Client: My target is a bacterial Imm27 family immunity protein, and my binder is a nanobody.

Target: MRKLSSEETILTGQWILSCGSIISDSVSERIEWLIENYLIEIGQDESGWSKLYKDPEDNRYWELTYPHSEIQGGGPPQLKITSLGNSNFRN

Starting design: QVQLVESGGGSVQAGGSLRLSCAASGRTSKLNTMAWFRQAPGKERENVAVINLGIGTTYYAESVKGRFTISRDNAKNTVYLQMNSLKPEDTAVYYCAASSLLTPLGGQLFYFRYWGQGTQVTVSS

Predicted starting complex, target first:
Amino acid sequence: MRKLSSEETILTGQWILSCGSIISDSVSERIEWLIENYLIEIGQDESGWSKLYKDPEDNRYWELTYPHSEIQGGGPPQLKITSLGNSNFRN
Amino acid sequence: QVQLVESGGGSVQAGGSLRLSCAASGRTSKLNTMAWFRQAPGKERENVAVINLGIGTTYYAESVKGRFTISRDNAKNTVYLQMNSLKPEDTAVYYCAASSLLTPLGGQLFYFRYWGQGTQVTVSS
Repeated sequence: MRKLSSEETILTGQWILSCGSIISDSVSERIEWLIENYLIEIGQDESGWSKLYKDPEDNRYWELTYPHSEIQGGGPPQLKITSLGNSNFRN
Repeated sequence: QVQLVESGGGSVQAGGSLRLSCAASGRTSKLNTMAWFRQAPGKERENVAVINLGIGTTYYAESVKGRFTISRDNAKNTVYLQMNSLKPEDTAVYYCAASSLLTPLGGQLFYFRYWGQGTQVTVSS
């Protein structure tokens, strides 16, 4: 899986209907890889629906969210650039 | 990188209870969701229960709601499935699953990267 580039600011996962089944798209899989293998977790909000990560190479901050979390199954993930001025996150 | 080991399966009479355990080891600090699935012979694997590790919310399949309870011991990275009022149709191999994604409102198979080997539960009439 590829590390984040300096030009990327948002990764939005999608669920795809394939042969009668719902599956994750490649962006969702890349988001999972990044949070497991590359990004450094630095905080989460009180709800547990968002986490704050740092890219260790360029020190940008990224927020993991589930913008369609009302969907049964939680919906696909989104990873979006953010700033420390978003003080909802605590570790 | 994450290993899941189920235990607590066995045989029980209908109406009885069993408690399954799933011990997670390895790089468990990245896990956000854990779940139980089951597969009866000739059927597809189905979600039974899910727990969100960050906020503790739970989800249950309708067929087990009110009878099964998922819980977690954060200090030991272990999740449990308390199964009460067991029926013959609960007979299946039960699997523990885990994901680094945050998905507390039910589980799709593809959300879970890590799986245990399964433990047999048999409910006789």

How does the nanobody sit?

Consultant: All structures and binding outcomes here are computed predictions, with no experiments behind them. Numbering runs sequentially along each chain and follows no antibody scheme.

CDR3 makes most of the contacts. Its Leu102, Pro104 and Leu105 gather around target Trp49, while its Phe110 and Tyr111 rest on target Trp15. Binder Ser100, Arg113 and Tyr114 make polar contacts with an acidic helix carrying target Glu32 and Glu36. From CDR1, Asn32 hydrogen-bonds to target Lys51, and from CDR2, Ile55 lies against target Ser47 and Gly48. I'll call the best design at each point the template.

Client: Binder Tyr111 touches target Trp15 and hydrogen-bonds to the Gly75 backbone. Does Tyr111Gln weaken the interaction?

Consultant: No, the predicted interaction tightens greatly, and this variant becomes the template. Gln111 stays against Trp15 and bonds to the backbone of target Gly73. Binder Gly106 and Gln108 gain bonds to the same backbone stretch, though Ser100 loses its bond to target Glu32. The slimmer amide may let the loop settle closer.

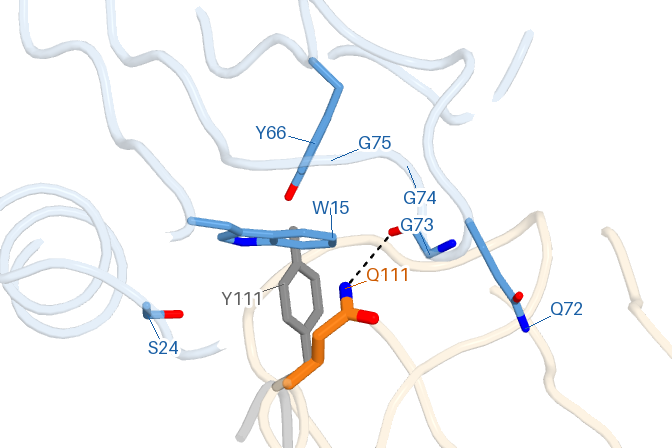
Tyr111Gln near target Trp15 and Gly73, with the old side chain gray, the new one orange and target residues blue. Throughout, dashed lines are the polar contacts of just the one model drawn; the text follows the consensus of the predictions, so the two can differ.

Client: Binder Leu102 lies against target Trp49, Lys51 and Tyr66, with a backbone bond to Tyr66. What is the impact of Leu102Pro?

Consultant: Predicted binding strength is essentially unaffected, so the template stays. Proline keeps those contacts and adds target Leu64, but binder Leu105 leaves Trp49. Gains and losses seem to cancel.

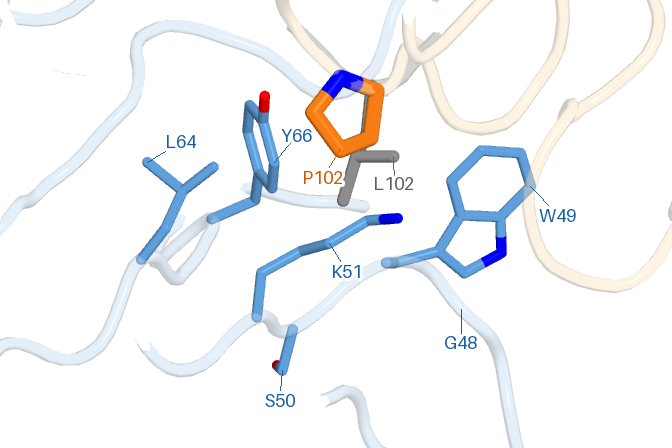
Leu102Pro beside target Trp49, Lys51, Leu64 and Tyr66.

Client: Next door in CDR3, Leu101 leans on target Glu32. Is binding diminished in the Leu101Met variant?

Consultant: No, modelled binding is about the same, and the template keeps leucine. Methionine also reaches target Leu64 and Pro77, but contacts reshuffle elsewhere in the loop, perhaps offsetting the extra reach.

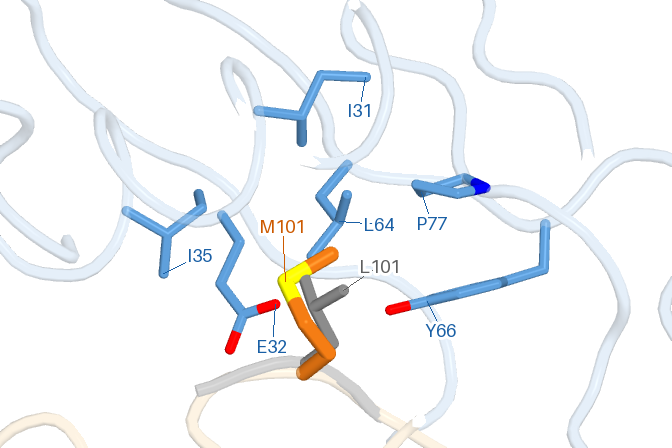
Leu101Met with target Glu32, Leu64 and Pro77.

Client: Binder Asn32 bonds to target Lys51 and Tyr53, Leu101 touches target Glu32, and Phe110 covers target Trp15, Ile22 and Ile23. Does a variant with Asn32Trp, Leu101Met and Phe110Trp bind more tightly than the template?

Consultant: No, it is predicted to bind far less tightly and is dropped. Trp32 presses against target Trp49, Lys51 and Tyr66 without asparagine's hydrogen bonds, while Met101 and Trp110 add contacts. The nanobody shifts, and its Arg27 loses its bonds to the target helix. Since Leu101Met alone is neutral, I suspect the bulk of one or both tryptophans.

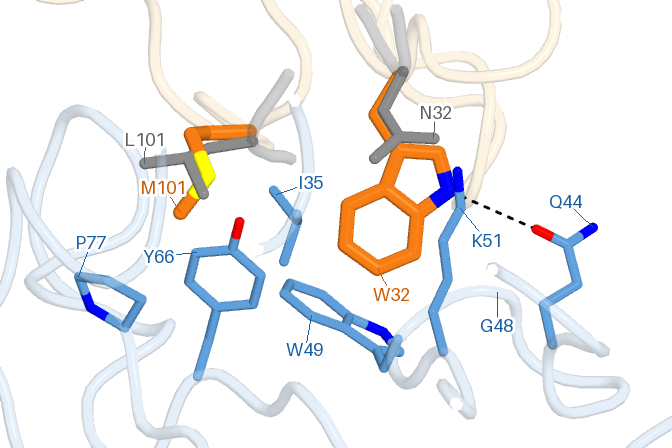
Asn32Trp and Leu101Met among target Ile35, Trp49, Lys51 and Pro77.

Client: Leu105 in CDR3 rests on target Trp49. How does binding shift, if at all, with Leu105Asp?

Consultant: Predicted binding shifts upward, and Asp105 joins the template. It only grazes target Ser69 and Gly73, while binder Arg113 settles against target Glu32. These contacts don't clearly explain the gain, though aspartate may suit a position open to water.

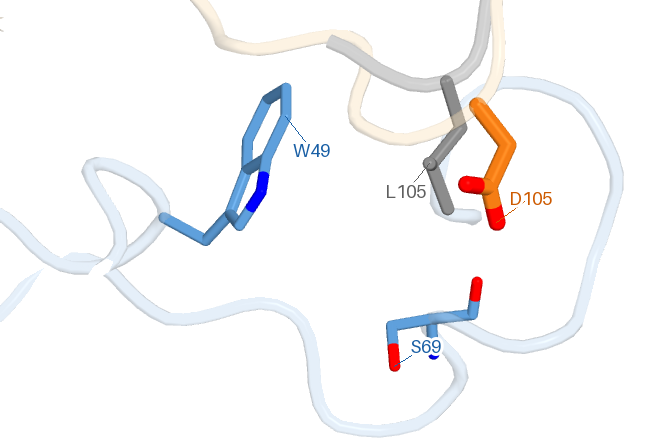
Leu105Asp near target Trp49 and Ser69.

Client: Binder Gln111 touches target Trp15 and bonds to the Gly73 backbone. Does reverting it, Gln111Tyr, weaken the interaction?

Consultant: Yes, the predicted interaction weakens sharply, so glutamine stays. The nanobody can't be placed reliably, leaving no contacts to interpret. That fits the idea that this spot prefers an amide to a large ring.

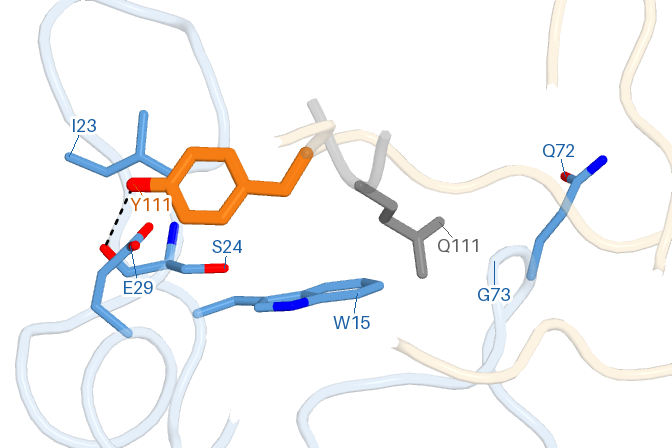
Gln111Tyr with target Trp15, Gln72 and Gly73.

Client: In CDR2, Asn52 hydrogen-bonds to the backbone of target Gly48. What does Asn52Gly do to binding strength?

Consultant: Computed binding strength decreases, and the template is unchanged. Gly52 makes no lasting contact. Removing the side chain altogether may loosen CDR2, so the lost bond need not be the cause.

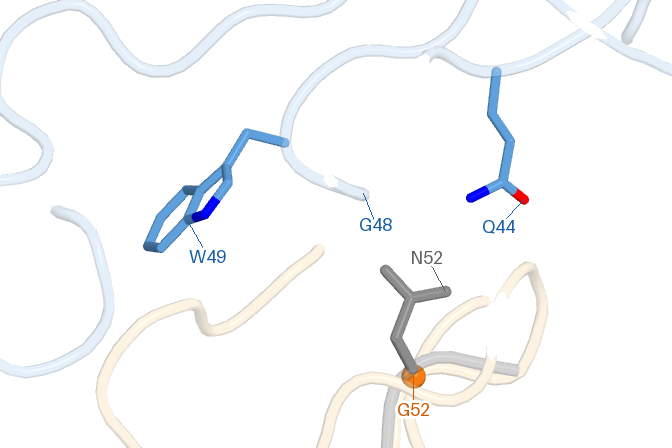
Asn52Gly near target Gln44, Gly48 and Trp49.

Client: Binder Gly54 brushes target Gln44, Leu102 sits on target Trp49 and Tyr66, and Phe110 covers the target's Trp15 patch. Is binding diminished with Gly54Leu, Leu102Val and Phe110Ser together?

Consultant: Yes, greatly diminished in the prediction, and none is kept. No dependable bound arrangement emerges. Shrinking two hydrophobic anchors is a plausible cause, but the added leucine could also contribute.

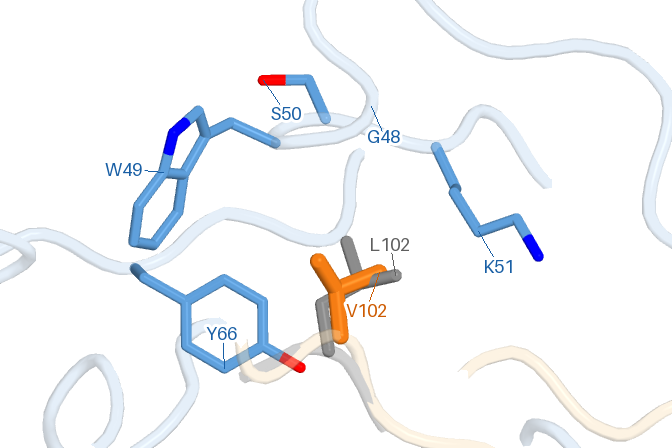
Leu102Val beside target Trp49, Lys51 and Tyr66.

Client: Gly106 in CDR3 just skims target Gly73. Does the Gly106Ala variant bind more tightly than the template?

Consultant: No, it is expected to bind about as tightly, so glycine stays. Ala106 touches target Gln72 and bonds to it through its backbone, and binder Asp105 bonds to Gly73. There seems to be room for a side chain, though a methyl brings no clear benefit.

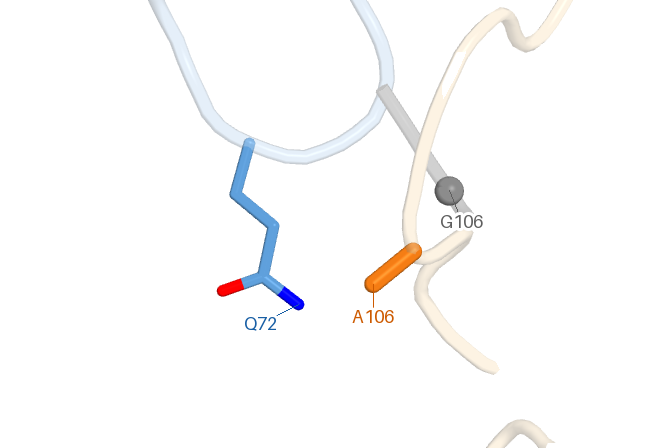
Gly106Ala next to target Gln72.

Client: Thr57 in CDR2 has no consistent target contact. Can you tell me how binding shifts with Thr57Val?

Consultant: Predicted binding hardly shifts, and the template stands. Valine only brushes target Ser47, so the position is probably too peripheral for this swap to matter.

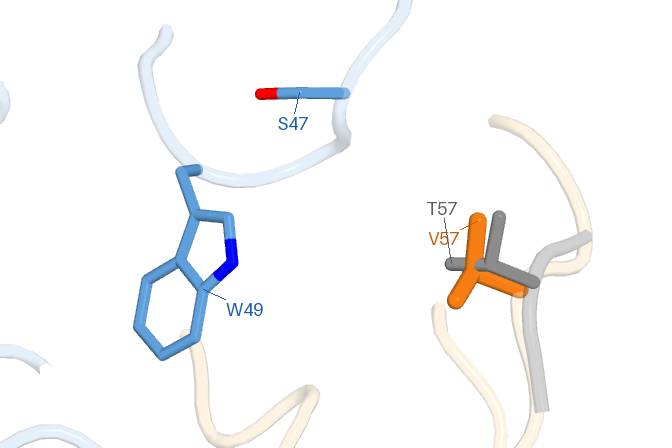
Thr57Val near target Ser47 and Trp49.

Client: Binder Asn52 bonds to target Gly48, while Gly54 and Gly106 graze target Gln44 and Gly73. Do Asn52Leu, Gly54Ser and Gly106Glu together weaken the interaction?

Consultant: No, the modelled interaction tightens, and all three enter the template. Ser54 hydrogen-bonds to Gln44, Glu106 lies along target Gln72 and pairs its backbone with Gly73, and Leu52 has no stable contact. The new contacts apparently outweigh several lost ones, including the Gly48 bond, but no single mutation can take the credit.

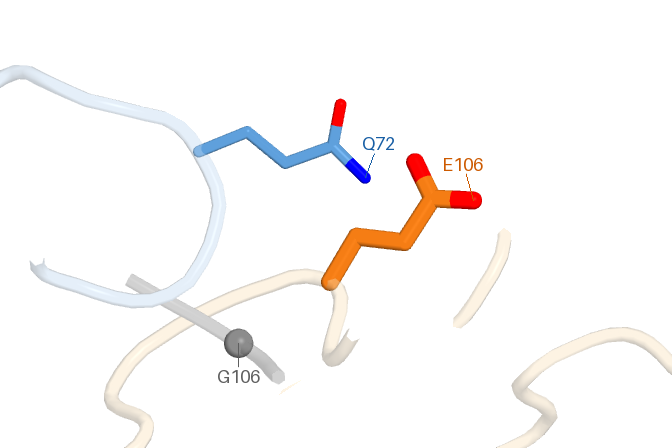
Gly106Glu next to target Gln72.

Client: Binder Ile55 touches target Ser47, Pro104 rests on target Trp49 and Gly74, and Gly107 has no regular partner. What is the impact of Ile55Val, Pro104Gly and Gly107Ala?

Consultant: Predicted binding strength increases, making this the template. Val55 keeps the Ser47 contact, Ala107 skims target Gly73, and both Gly104 and Asp105 bond backbone to backbone with Gly73. Binder Leu52 now meets Trp49. Replacing rigid proline may help the loop fit, although the mutations aren't tested separately.

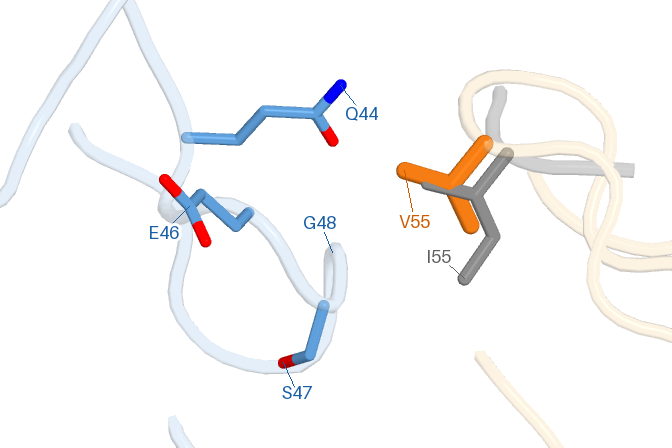
Ile55Val with target Gln44, Glu46, Ser47 and Gly48.

Client: Binder Glu106 now lies against target Gln72 and hydrogen-bonds to it. Is binding diminished in the Glu106Asn variant?

Consultant: No, predicted binding is essentially undiminished, and the template keeps glutamate. Asn106 touches Gln72 without the hydrogen bond, suggesting that neither that bond nor the negative charge is essential.

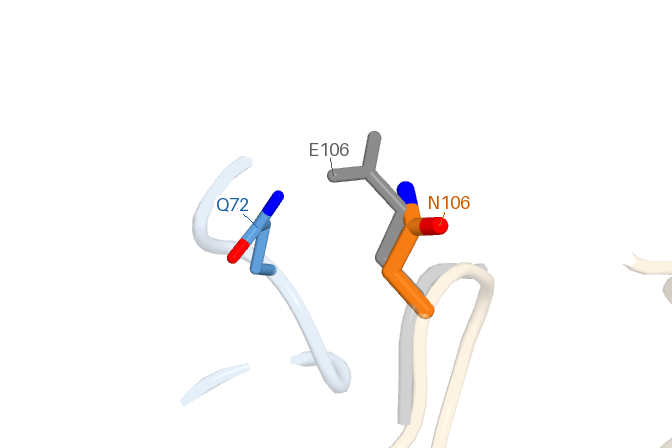
Glu106Asn next to target Gln72.

Client: Binder Leu52 touches target Trp49, Ser54 bonds to target Gln44 and Lys51, and Phe110 covers the target's Trp15 patch. Does a variant with Leu52Asn, Ser54Gly and Phe110Tyr bind more tightly?

Consultant: No, less tightly by the prediction, so it is set aside. Asn52 scarcely reaches Trp49 and Gly54 loses serine's bonds, while Tyr110 keeps phenylalanine's contacts. Binder Arg113 also loses a salt bridge to target Glu36. The CDR2 losses are a plausible cause, but tyrosine isn't ruled out.

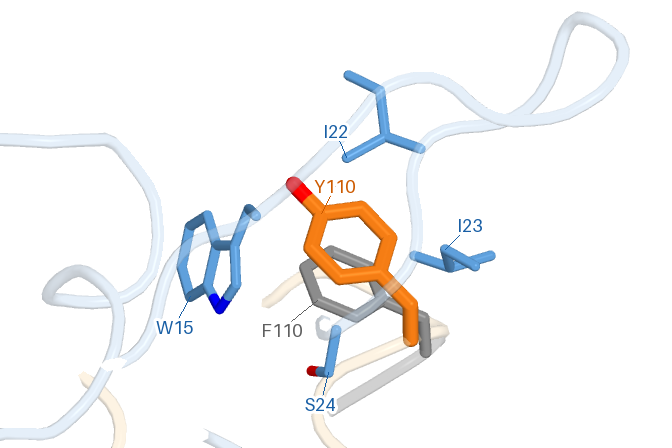
Phe110Tyr with target Trp15, Ile22, Ile23 and Ser24.

Client: Tyr59 in CDR2 grazes target Trp49, binder Glu106 bonds to target Gln72, and Phe110 sits as before. How does binding shift with Tyr59Phe, Glu106Tyr and Phe110Tyr?

Consultant: Computed binding shifts downward, and the template holds. Phe59 has no persistent contact, Tyr106 lies on Gln72, and Tyr110 adds a backbone bond to target Ser24. Binder Lys30 and Gln108 lose their bonds to the target backbone, as they also do in the previous variant. Both variants carry Phe110Tyr, so the hydroxyl may suit this greasy patch poorly, but neither isolates it.

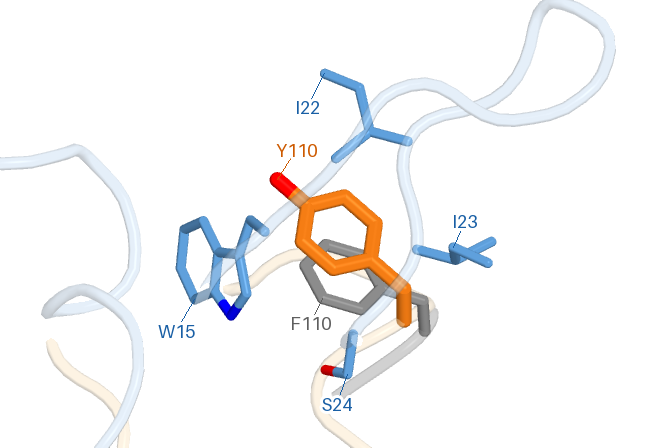
Phe110Tyr in this variant, beside target Trp15, Ile22, Ile23 and Ser24.

Client: Lys30 in CDR1 touches target Glu36 and bonds to the Leu39 backbone. In CDR3, Thr103 brushes target Trp49 and Gly73, and Tyr114 bonds to Glu36. Do Lys30Tyr, Thr103Leu and Tyr114Ile weaken the interaction?

Consultant: Yes, the predicted interaction weakens greatly, and the variant is dropped. Tyr30 still touches Glu36 but loses the backbone bond, Leu103 remains marginal, and Ile114 loses contact. The nanobody shifts, and its Arg27 lets go of target Asn37. Stripping polar partners from the acidic helix probably contributes.

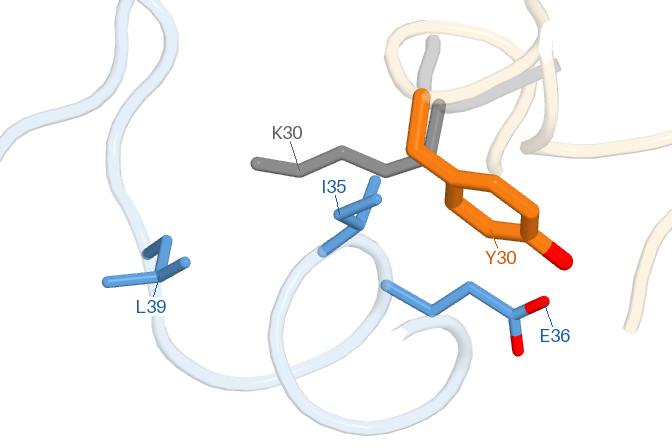
Lys30Tyr near target Ile35, Glu36 and Leu39.

Client: Which design comes out best overall?

Consultant: The current template, with Asn52Leu, Gly54Ser, Ile55Val, Pro104Gly, Leu105Asp, Gly106Glu, Gly107Ala and Tyr111Gln. It is predicted to bind far better than the starting design, and its interface is modelled with confidence.

Final design: QVQLVESGGGSVQAGGSLRLSCAASGRTSKLNTMAWFRQAPGKERENVAVILLSVGTTYYAESVKGRFTISRDNAKNTVYLQMNSLKPEDTAVYYCAASSLLTGDEAQLFQFRYWGQGTQVTVSS

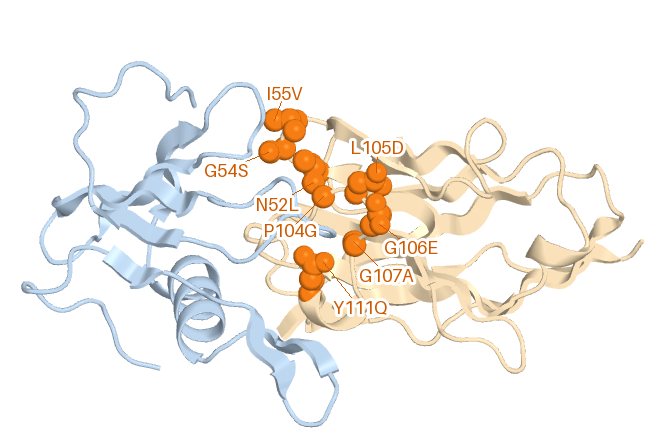
The whole final complex, with the target pale blue, the binder pale orange and side chains that differ from the start as orange spheres.

Client: What does this target want from a binder?

Consultant: The predictions favor hydrophobic anchors flanking a loop that hydrogen-bonds to target Gln72 and Gly73. The anchors are binder Leu101 and Leu102 around target Tyr66 and Trp49, and Phe110 on target Trp15, Ile22 and Ile23. The clearest preferences are glutamine over tyrosine at binder position 111, then aspartate over leucine at 105. Position 106 tolerates several side chains, while Leu52, Ser54 and Gly104 are supported only in combinations.

They also favor polar partners elsewhere: binder Arg27, Lys30, Ser100, Arg113 and Tyr114 along the acidic helix, and Asn32 at target Lys51. They disfavor glycine at 52 and, judging from combined mutations, bulky rings at 30 and 32, replacing Phe110, and losing the hydrogen bond at 114. Extra contacts alone don't reliably improve predicted binding.